Mutating a minibinder against a RES domain-containing protein

Our target is a RES domain-containing protein from Gemmatimonadota, and the sequence may cover just one domain of it.

Target sequence: MRVWRLATSLHPPLTGEGAALRGGRWNSIGLSVVYASTHLSLALVELLVHLDSLDLPRNLVACAVEFPNASLEKLEPNDLPGGWRDDLRVTRAIGDEWIESERSLALAVPSVIVPQEANVLLNPAHVRFAQVQVLSQESFQLDPRLLANPTPD

The site combines helices, strands and loops, with charged side chains surrounding greasier patches. Facing it is a helical minibinder of 81 residues.

Starting binder: MSRAERAMEYAERMIKRLREEAAKVDLPPEARELLEKQFQKILNIEEIDDLAEQFKQLRRIASRYGLQDALAELFIDSIPA

Co-folded model of the target and the binder:
Amino acid sequence: MRVWRLATSLHPPLTGEGAALRGGRWNSIGLSVVYASTHLSLALVELLVHLDSLDLPRNLVACAVEFPNASLEKLEPNDLPGGWRDDLRVTRAIGDEWIESERSLALAVPSVIVPQEANVLLNPAHVRFAQVQVLSQESFQLDPRLLANPTPD
Amino acid sequence: MSRAERAMEYAERMIKRLREEAAKVDLPPEARELLEKQFQKILNIEEIDDLAEQFKQLRRIASRYGLQDALAELFIDSIPA
């Protein structure tokens, strides 16, 4: 299965360390996890909704990441508690349990932003994480029209 | 290793990297004081769940003085899905 991650060329793309330092929708602080998306355009939208324009990311790279289809566990919206879209405690509890159990390499989770698509979590601690391959890392130019407050002239 | 201990290990690594990058430039004394004050807030944090806000403040200080690349991993990797 191929998934997409927007990352920086300044650091290895698959450490999950940024997620461990700040937490994410599906992980609490202290747990390493790699966030990817089923589409590069979804990865971009996920970046933009959380981007502070004063902290414009530099050295963006589009990473194509591949792992065996059989290694993907799926979490469907119907498997989630009601109100999960609006409560990070719910999604963090689910993600933390998945990370700590190490029961699967990859978890497909619903996107809150594009509900027809999925994000994919990869667990760096999983015994099969060596099967995750970075197929490409290509420079990604963020179109300035996507920014809420474009760089001042 | 506990979750809090892992988070502090990562935090210490980020602070070390930023100290190294800050040493490469001629920062005003007030900038160095501001950075070190923020480092001490992080290193002495009482509630691990406050770490995200403290790193947000560190990122703002780093960006003000052109040091944001030292924290790029934190900025990109922490985007919620």

The binder's first helix lies along the target's Glu17, Leu21 and Gly30. Its third helix meets target Arg22, Ile29 and Asp55, its fourth runs past target Thr8 and His11, and its tail reaches target Tyr35 and His50.

All structures here are computed, and every statement about binding is a prediction drawn from a modeled interface, not a measurement. Each trial mutates the best binder so far, which we call the reference, and is compared with it.

Trial 1. We begin with p.Ala70Asn and p.Asp77Val, and predicted binding is essentially unchanged. Position 70 makes no lasting contact either way. The binder's Asp77 has a salt bridge to target Arg5, whereas valine only grazes target Thr8, Gly18 and Arg22. The pose shifts, and binder Arg6 finds target Glu100, which may offset the loss. The starting design remains the reference.

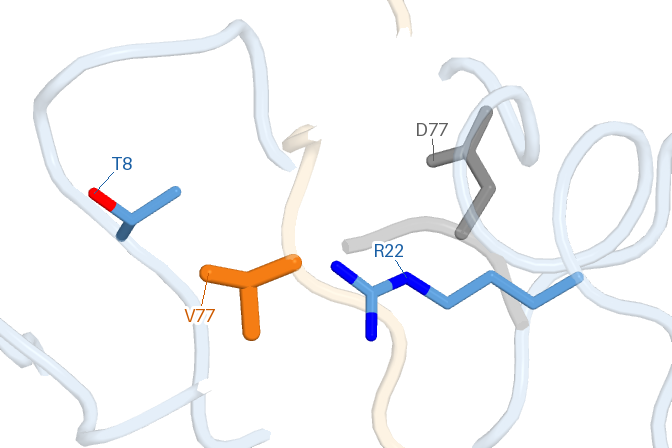
Here is p.Asp77Val near target Thr8 and Arg22, with the old binder overlaid on the new pose; close-ups show the old side chain gray, the new one orange and target residues blue. Throughout, dashed lines are the polar contacts of just the one model drawn; the text follows the consensus of the predictions, so the two can differ.

Trial 2. Together, p.Arg6Lys and p.Leu74Ile are predicted to boost binding. Lysine gives up arginine's hydrogen bond to the backbone of target Gly30. Isoleucine keeps leucine's contacts with target Leu21 and Arg22, and its backbone now hydrogen-bonds to that arginine. The binder's Pro80 also settles against target Tyr35 and Glu46. A better-seated fourth helix and tail could explain the gain. Both mutations enter the reference.

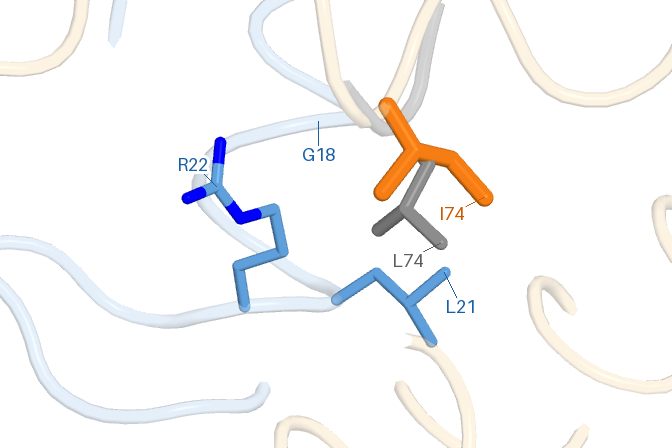
We see p.Leu74Ile beside target Gly18, Leu21 and Arg22.

Trial 3. With p.Leu51Val and p.Glu73Lys, predicted binding is far weaker, and the binder cannot be placed reliably. In the reference, binder Leu51 rests against target Ile29, and binder Glu73 hydrogen-bonds to target His11. Lysine might seem to suit the nearby target Glu17, but any benefit is hidden. Perhaps the shorter valine leaves a gap, though either mutation could be responsible. We keep neither.

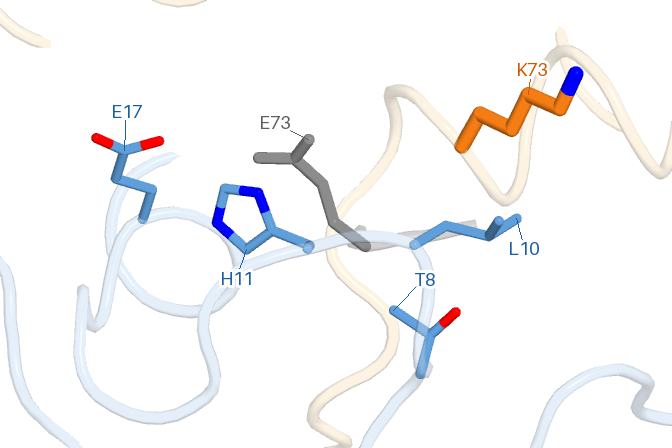
Here p.Glu73Lys is overlaid on the earlier pose, near target Thr8, Leu10, His11 and Glu17.

Trial 4. The pair p.Arg13Pro and p.Glu73Asp is predicted to diminish binding. Aspartate preserves the hydrogen bond to target His11, but proline loses the salt bridge between binder Arg13 and target Glu17. Proline also lacks the backbone hydrogen that a helix needs, making it the likelier culprit. The reference stands.

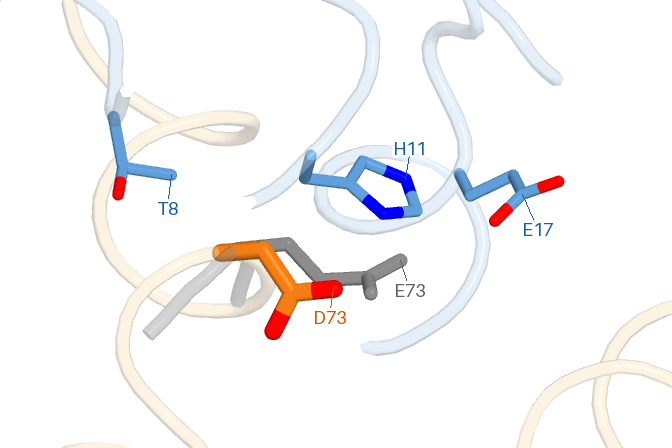
This view shows p.Glu73Asp with target Thr8, His11 and Glu17.

Trial 5. Next come p.Gln68Trp and p.Pro80Gln, and predicted binding is weaker. Tryptophan lies against target Arg58, which glutamine only brushes, and hydrogen-bonds to the backbone of target Leu56. In the tail, however, proline's backbone hydrogen bond to target Arg25 disappears, along with its close fit against target Tyr35, Glu46 and Asn119. Losing that rigid ring may outweigh the added contact. Both are dropped.

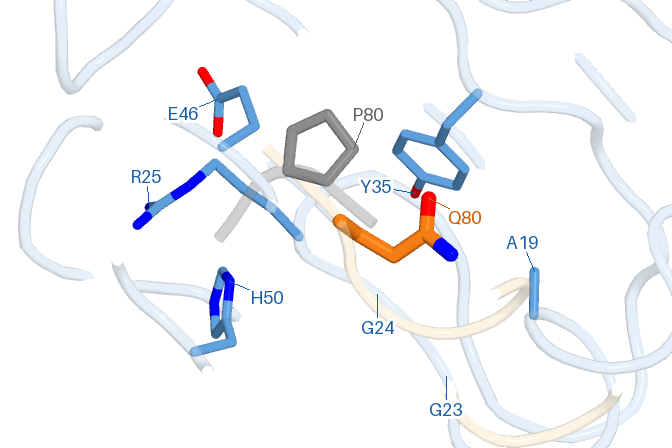
We see p.Pro80Gln among target Arg25, Tyr35, Glu46 and His50.

Trial 6. Introducing p.Ile74Val and p.Ile79Leu leaves predicted binding about the same. Valine still touches target Leu21 and Arg22, although the backbone hydrogen bond is gone. At position 79, leucine exchanges isoleucine's partners, target Ala19 and Tyr35, for target Leu47 and His50. Both positions seem to allow some variation among aliphatic side chains. The reference does not change.

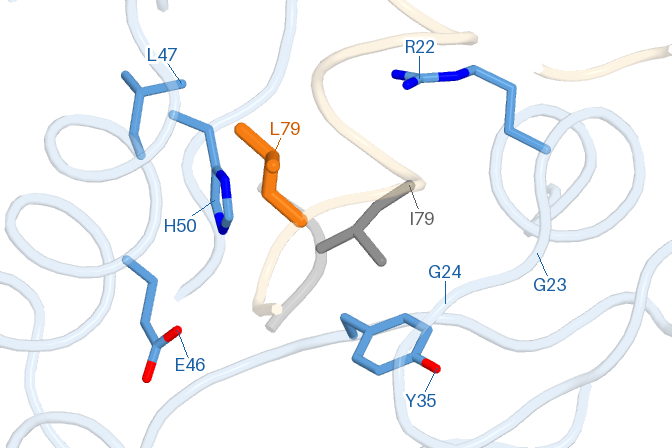
Here is p.Ile79Leu near target Tyr35, Glu46, Leu47 and His50.

Trial 7. The mutations p.Arg3Phe and p.Asp49Met are predicted to diminish binding sharply, leaving no dependable pose. The binder's Arg3 lies across target Gly30 and Leu31 and forms salt bridges with target Asp96 and Glu100. Phenylalanine offers those acids no charge. Since binder Asp49 only skims target Ile29, suspicion falls mainly on position 3. We discard the pair.

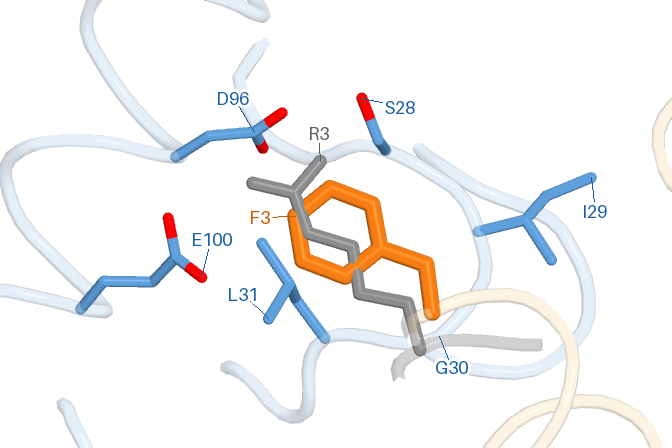
This view places p.Arg3Phe by target Gly30, Leu31, Asp96 and Glu100.

Trial 8. For p.Arg13Gln with p.Arg59Lys, predicted binding is weaker. Glutamine scarcely meets target Glu17, and the salt bridge there is lost. Lysine still touches target Asp55 but no longer forms a salt bridge with it. Notice that keeping a charge need not keep an interaction; arginine's broad, forked tip may reach this carboxylate better. Neither is retained.

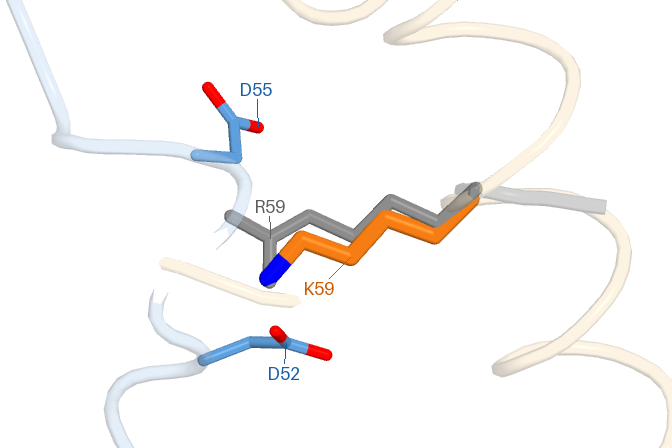
We see p.Arg59Lys with target Asp52 and Asp55.

Trial 9. Combining p.Met14Ile and p.Gln68Leu gives much weaker predicted binding. Like methionine, isoleucine makes only glancing contact with target Leu21. Leucine leaves glutamine's place near target Arg58 to lie against target Asp55, an awkward partner for a hydrocarbon. The binder's Ala81 also loses its backbone hydrogen bond to target Arg25. These modest changes do not fully explain so large a drop. The reference holds.

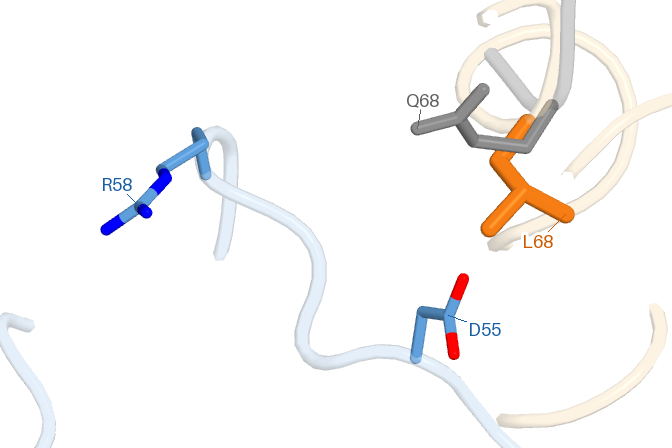
Here is p.Gln68Leu beside target Asp55 and Arg58.

Trial 10. Now p.Arg3Glu and p.Gln68Met are predicted to diminish binding greatly, and the model finds no trustworthy placement. Glutamate puts a negative charge where arginine pairs with target Asp96 and Glu100, so repulsion is a natural inference. The binder's Gln68 has little contact to lose, but its earlier replacements also accompany predicted losses, so methionine may contribute. Both are set aside.

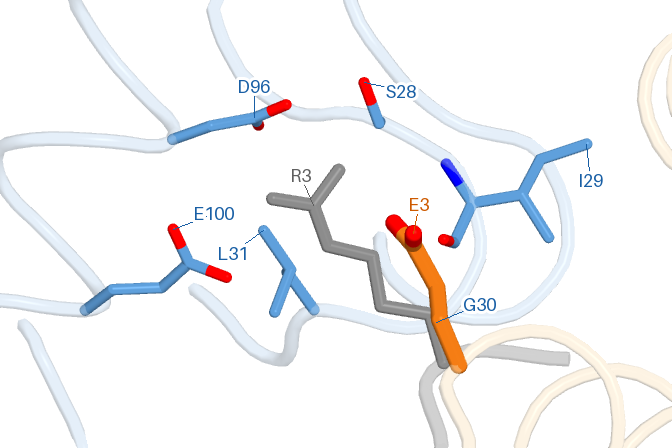
This view shows p.Arg3Glu near target Gly30, Leu31, Asp96 and Glu100.

Trial 11. With p.Arg3Ser and p.Ile76Phe, predicted binding is weaker. Serine still touches target Gly30 but loses the salt bridges to target Asp96 and Glu100. Phenylalanine keeps isoleucine's contact with target Thr8 and trades target Ala7 for Pro57. The complex holds its shape without the arginine, perhaps because a small, neutral residue neither crowds nor repels. We stay with the reference.

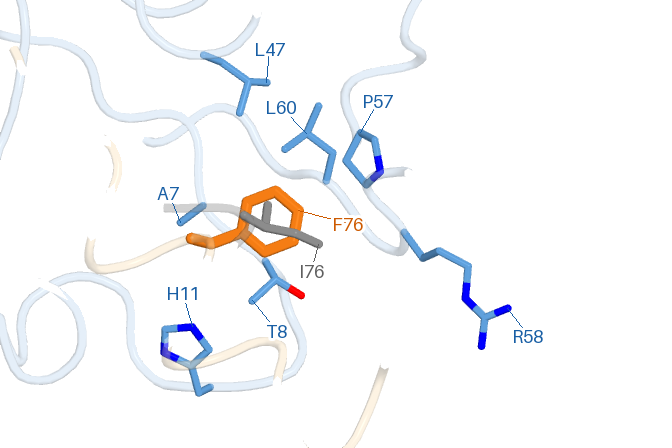
We see p.Ile76Phe among target Ala7, Thr8, Pro57 and Leu60.

Trial 12. The pair p.Gln54Tyr and p.Ala72Asp is predicted to boost binding. Position 54 has no persistent target contact before or after. Alanine sits against target Thr8, while aspartate lightly touches it and target Pro57, Arg58 and Asn59. Around that loop, binder Asp69 gains a hydrogen bond to target Asn59, binder Arg59 gains one to the backbone of target Asp55, and binder Ile76 reaches target Pro57. The benefit thus appears indirect, and both mutations join the reference.

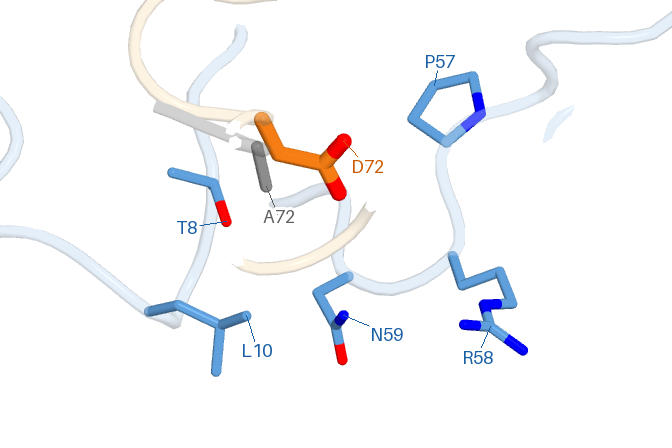
Here is p.Ala72Asp near target Thr8, Pro57, Arg58 and Asn59.

Trial 13. Predicted binding is far weaker with p.Phe55Gln and p.Ile76Thr, and no reliable pose emerges. In the reference, binder Phe55 covers target Leu21, and binder Ile76 nestles among target Ala7, Thr8, Pro57 and Leu60. Both replacements are smaller and more polar, so the likely cost is lost hydrophobic contact, though we cannot divide it between them. Neither goes forward.

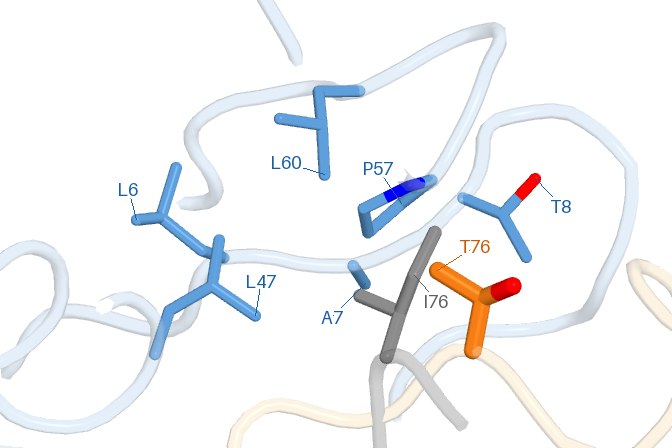
This view shows p.Ile76Thr with target Ala7, Thr8, Pro57 and Leu60.

Trial 14. Together, p.Leu51Glu and p.Arg59Lys are predicted to diminish binding severely, with the binder's position left uncertain. The binder's Leu51 touches target Leu21 and Ile29, a greasy setting where burying a charge should be costly. Lysine meanwhile replaces an arginine that holds target Asp55 by side chain and backbone. That same lysine accompanies a milder predicted loss in trial 8, suggesting that glutamate adds harm. We reject both.

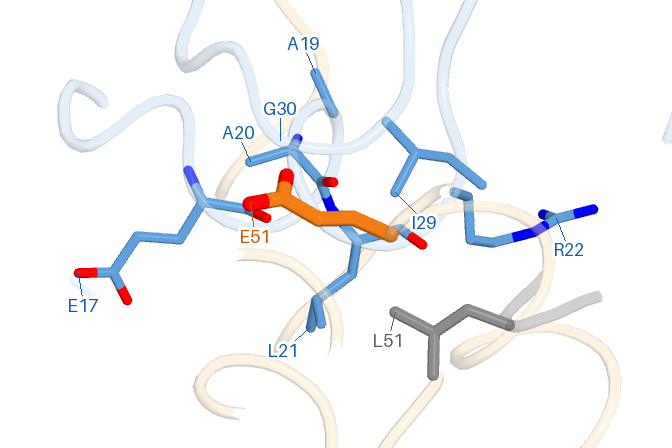
Here p.Leu51Glu is overlaid on the earlier pose, near target Leu21, Arg22 and Ile29.

Trial 15. For p.Arg13His and p.Asp77Glu, predicted binding is weaker. Glutamate preserves aspartate's salt bridge to target Arg5 but leaves target Gly18. Histidine loses touch with target Glu17, and a new salt bridge from binder Arg60 to target Asp52 does not make up the difference. As with proline and glutamine, breaking the link at position 13 is a plausible cause. The reference is unchanged.

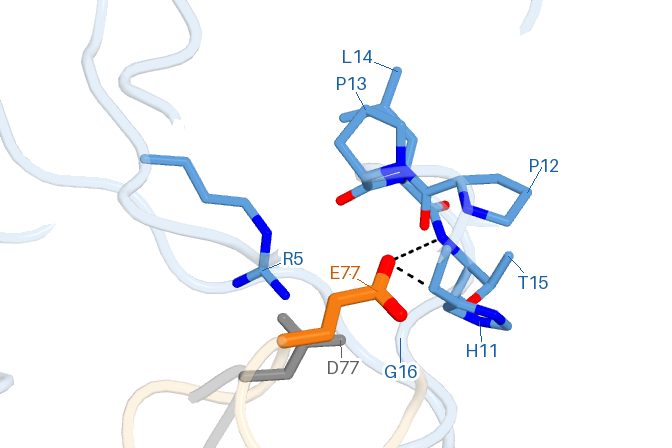
We see p.Asp77Glu near target Arg5, His11 and Thr15.

Trial 16. The mutations p.Ile74Leu and p.Ile76Phe are predicted to diminish binding. The restored leucine keeps target Leu21 but leaves Arg22 for His11, Glu17 and Gly18. Phenylalanine keeps target Pro57 and gains target Leu51, while losing Ala7, Thr8 and Leu60. The binder's Asp69 also loses its hydrogen bond to target Asn59. The ring may be too bulky here, consistent with trial 11, so both isoleucines stay.

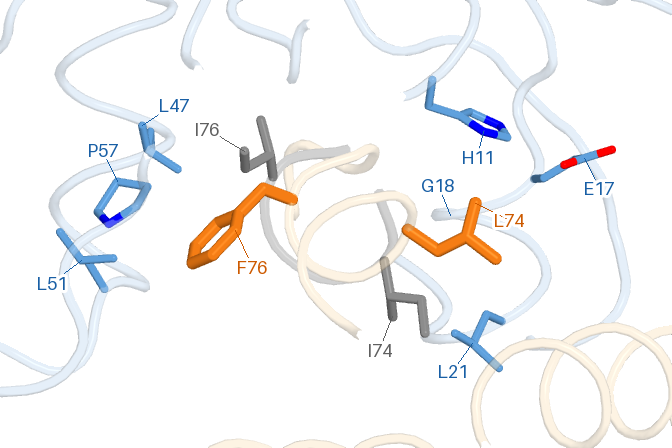
This view shows p.Ile76Phe and p.Ile74Leu with target His11, Leu21, Leu51 and Pro57.

Trial 17. With p.Arg17Glu and p.Glu73Met, predicted binding is stronger. The binder's Arg17 only brushes target His11, but glutamate there hydrogen-bonds to it. Methionine gives up the bond that position 73 makes to that histidine, stays against it, and removes a negative charge near target Glu17. The pair may work by handing over the hydrogen bond while easing repulsion; relief alone is not a proven cause, given the lysine and aspartate variants. Both enter the reference.

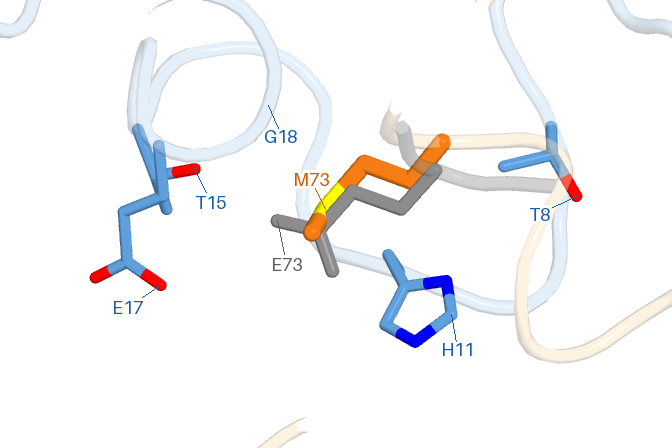
Here is p.Glu73Met beside target Thr8, His11 and Glu17.

Trial 18. Introducing p.Asp49Tyr and p.Asp72Glu makes predicted binding much weaker. Tyrosine, like aspartate, hardly reaches target Ile29. At position 72, glutamate keeps target Pro57 and adds hydrogen bonds to target Arg58 and Asn59. Yet binder Glu17 loses target His11, and binder Ser63 loses its hydrogen bond to target Asp55. The longer side chain may pull the binder out of register, though tyrosine could also contribute. Neither is kept.

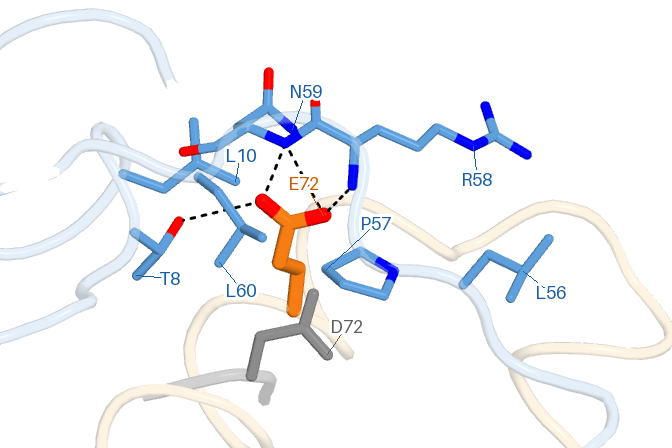
We see p.Asp72Glu near target Pro57, Arg58 and Asn59.

The best design overall is therefore the reference from trial 17, carrying p.Arg6Lys, p.Arg17Glu, p.Gln54Tyr, p.Ala72Asp, p.Glu73Met and p.Leu74Ile. Its predicted binding is far stronger than the starting binder's, and its interface is modeled with confidence.

Final binder: MSRAEKAMEYAERMIKELREEAAKVDLPPEARELLEKQFQKILNIEEIDDLAEYFKQLRRIASRYGLQDALDMIFIDSIPA

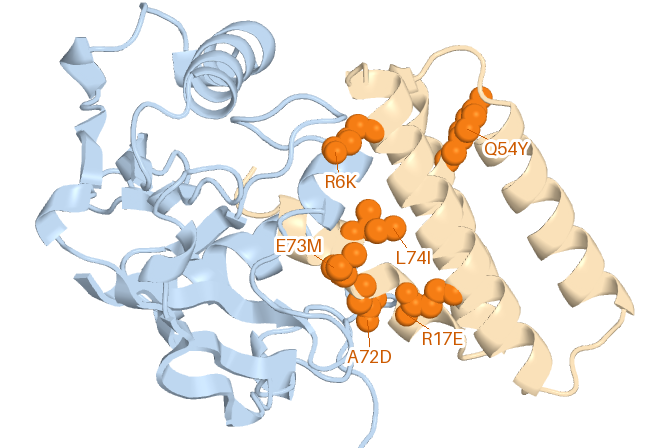
The whole final complex has the target in pale blue, the binder in pale orange, and side chains that differ from the start as orange spheres.

So what does this target want? Because mutations come in pairs, these lessons are inferences. The predictions favor arginines at binder positions 3, 13 and 59, facing target Asp96 and Glu100, target Glu17, and target Asp55, respectively. They favor hydrophobic binder residues around target Leu21, namely Leu51, Phe55 and isoleucine or valine at 74, along with Ile76 against target Ala7 and Pro57. In the binder's tail, they favor isoleucine or leucine at 79, followed by proline.

Around target His11, the preferred arrangement is binder Glu17 for the hydrogen bond and Met73 for nonpolar contact. At the target loop from Pro57 to Asn59, it is binder Asp69 with the short Asp72. The binder's Asp77 pairs with target Arg5, although that link appears dispensable.

The predictions argue against replacing those arginines, even with lysine at 59, against shrinking Leu51 or making the hydrophobic patch polar, and against an aromatic ring at 76. They also give no support to swapping binder Asp49 or Gln68 for greasier residues. Above all, they favor side chains that fit without disturbing contacts elsewhere, since a local gain can come with weaker predicted binding overall.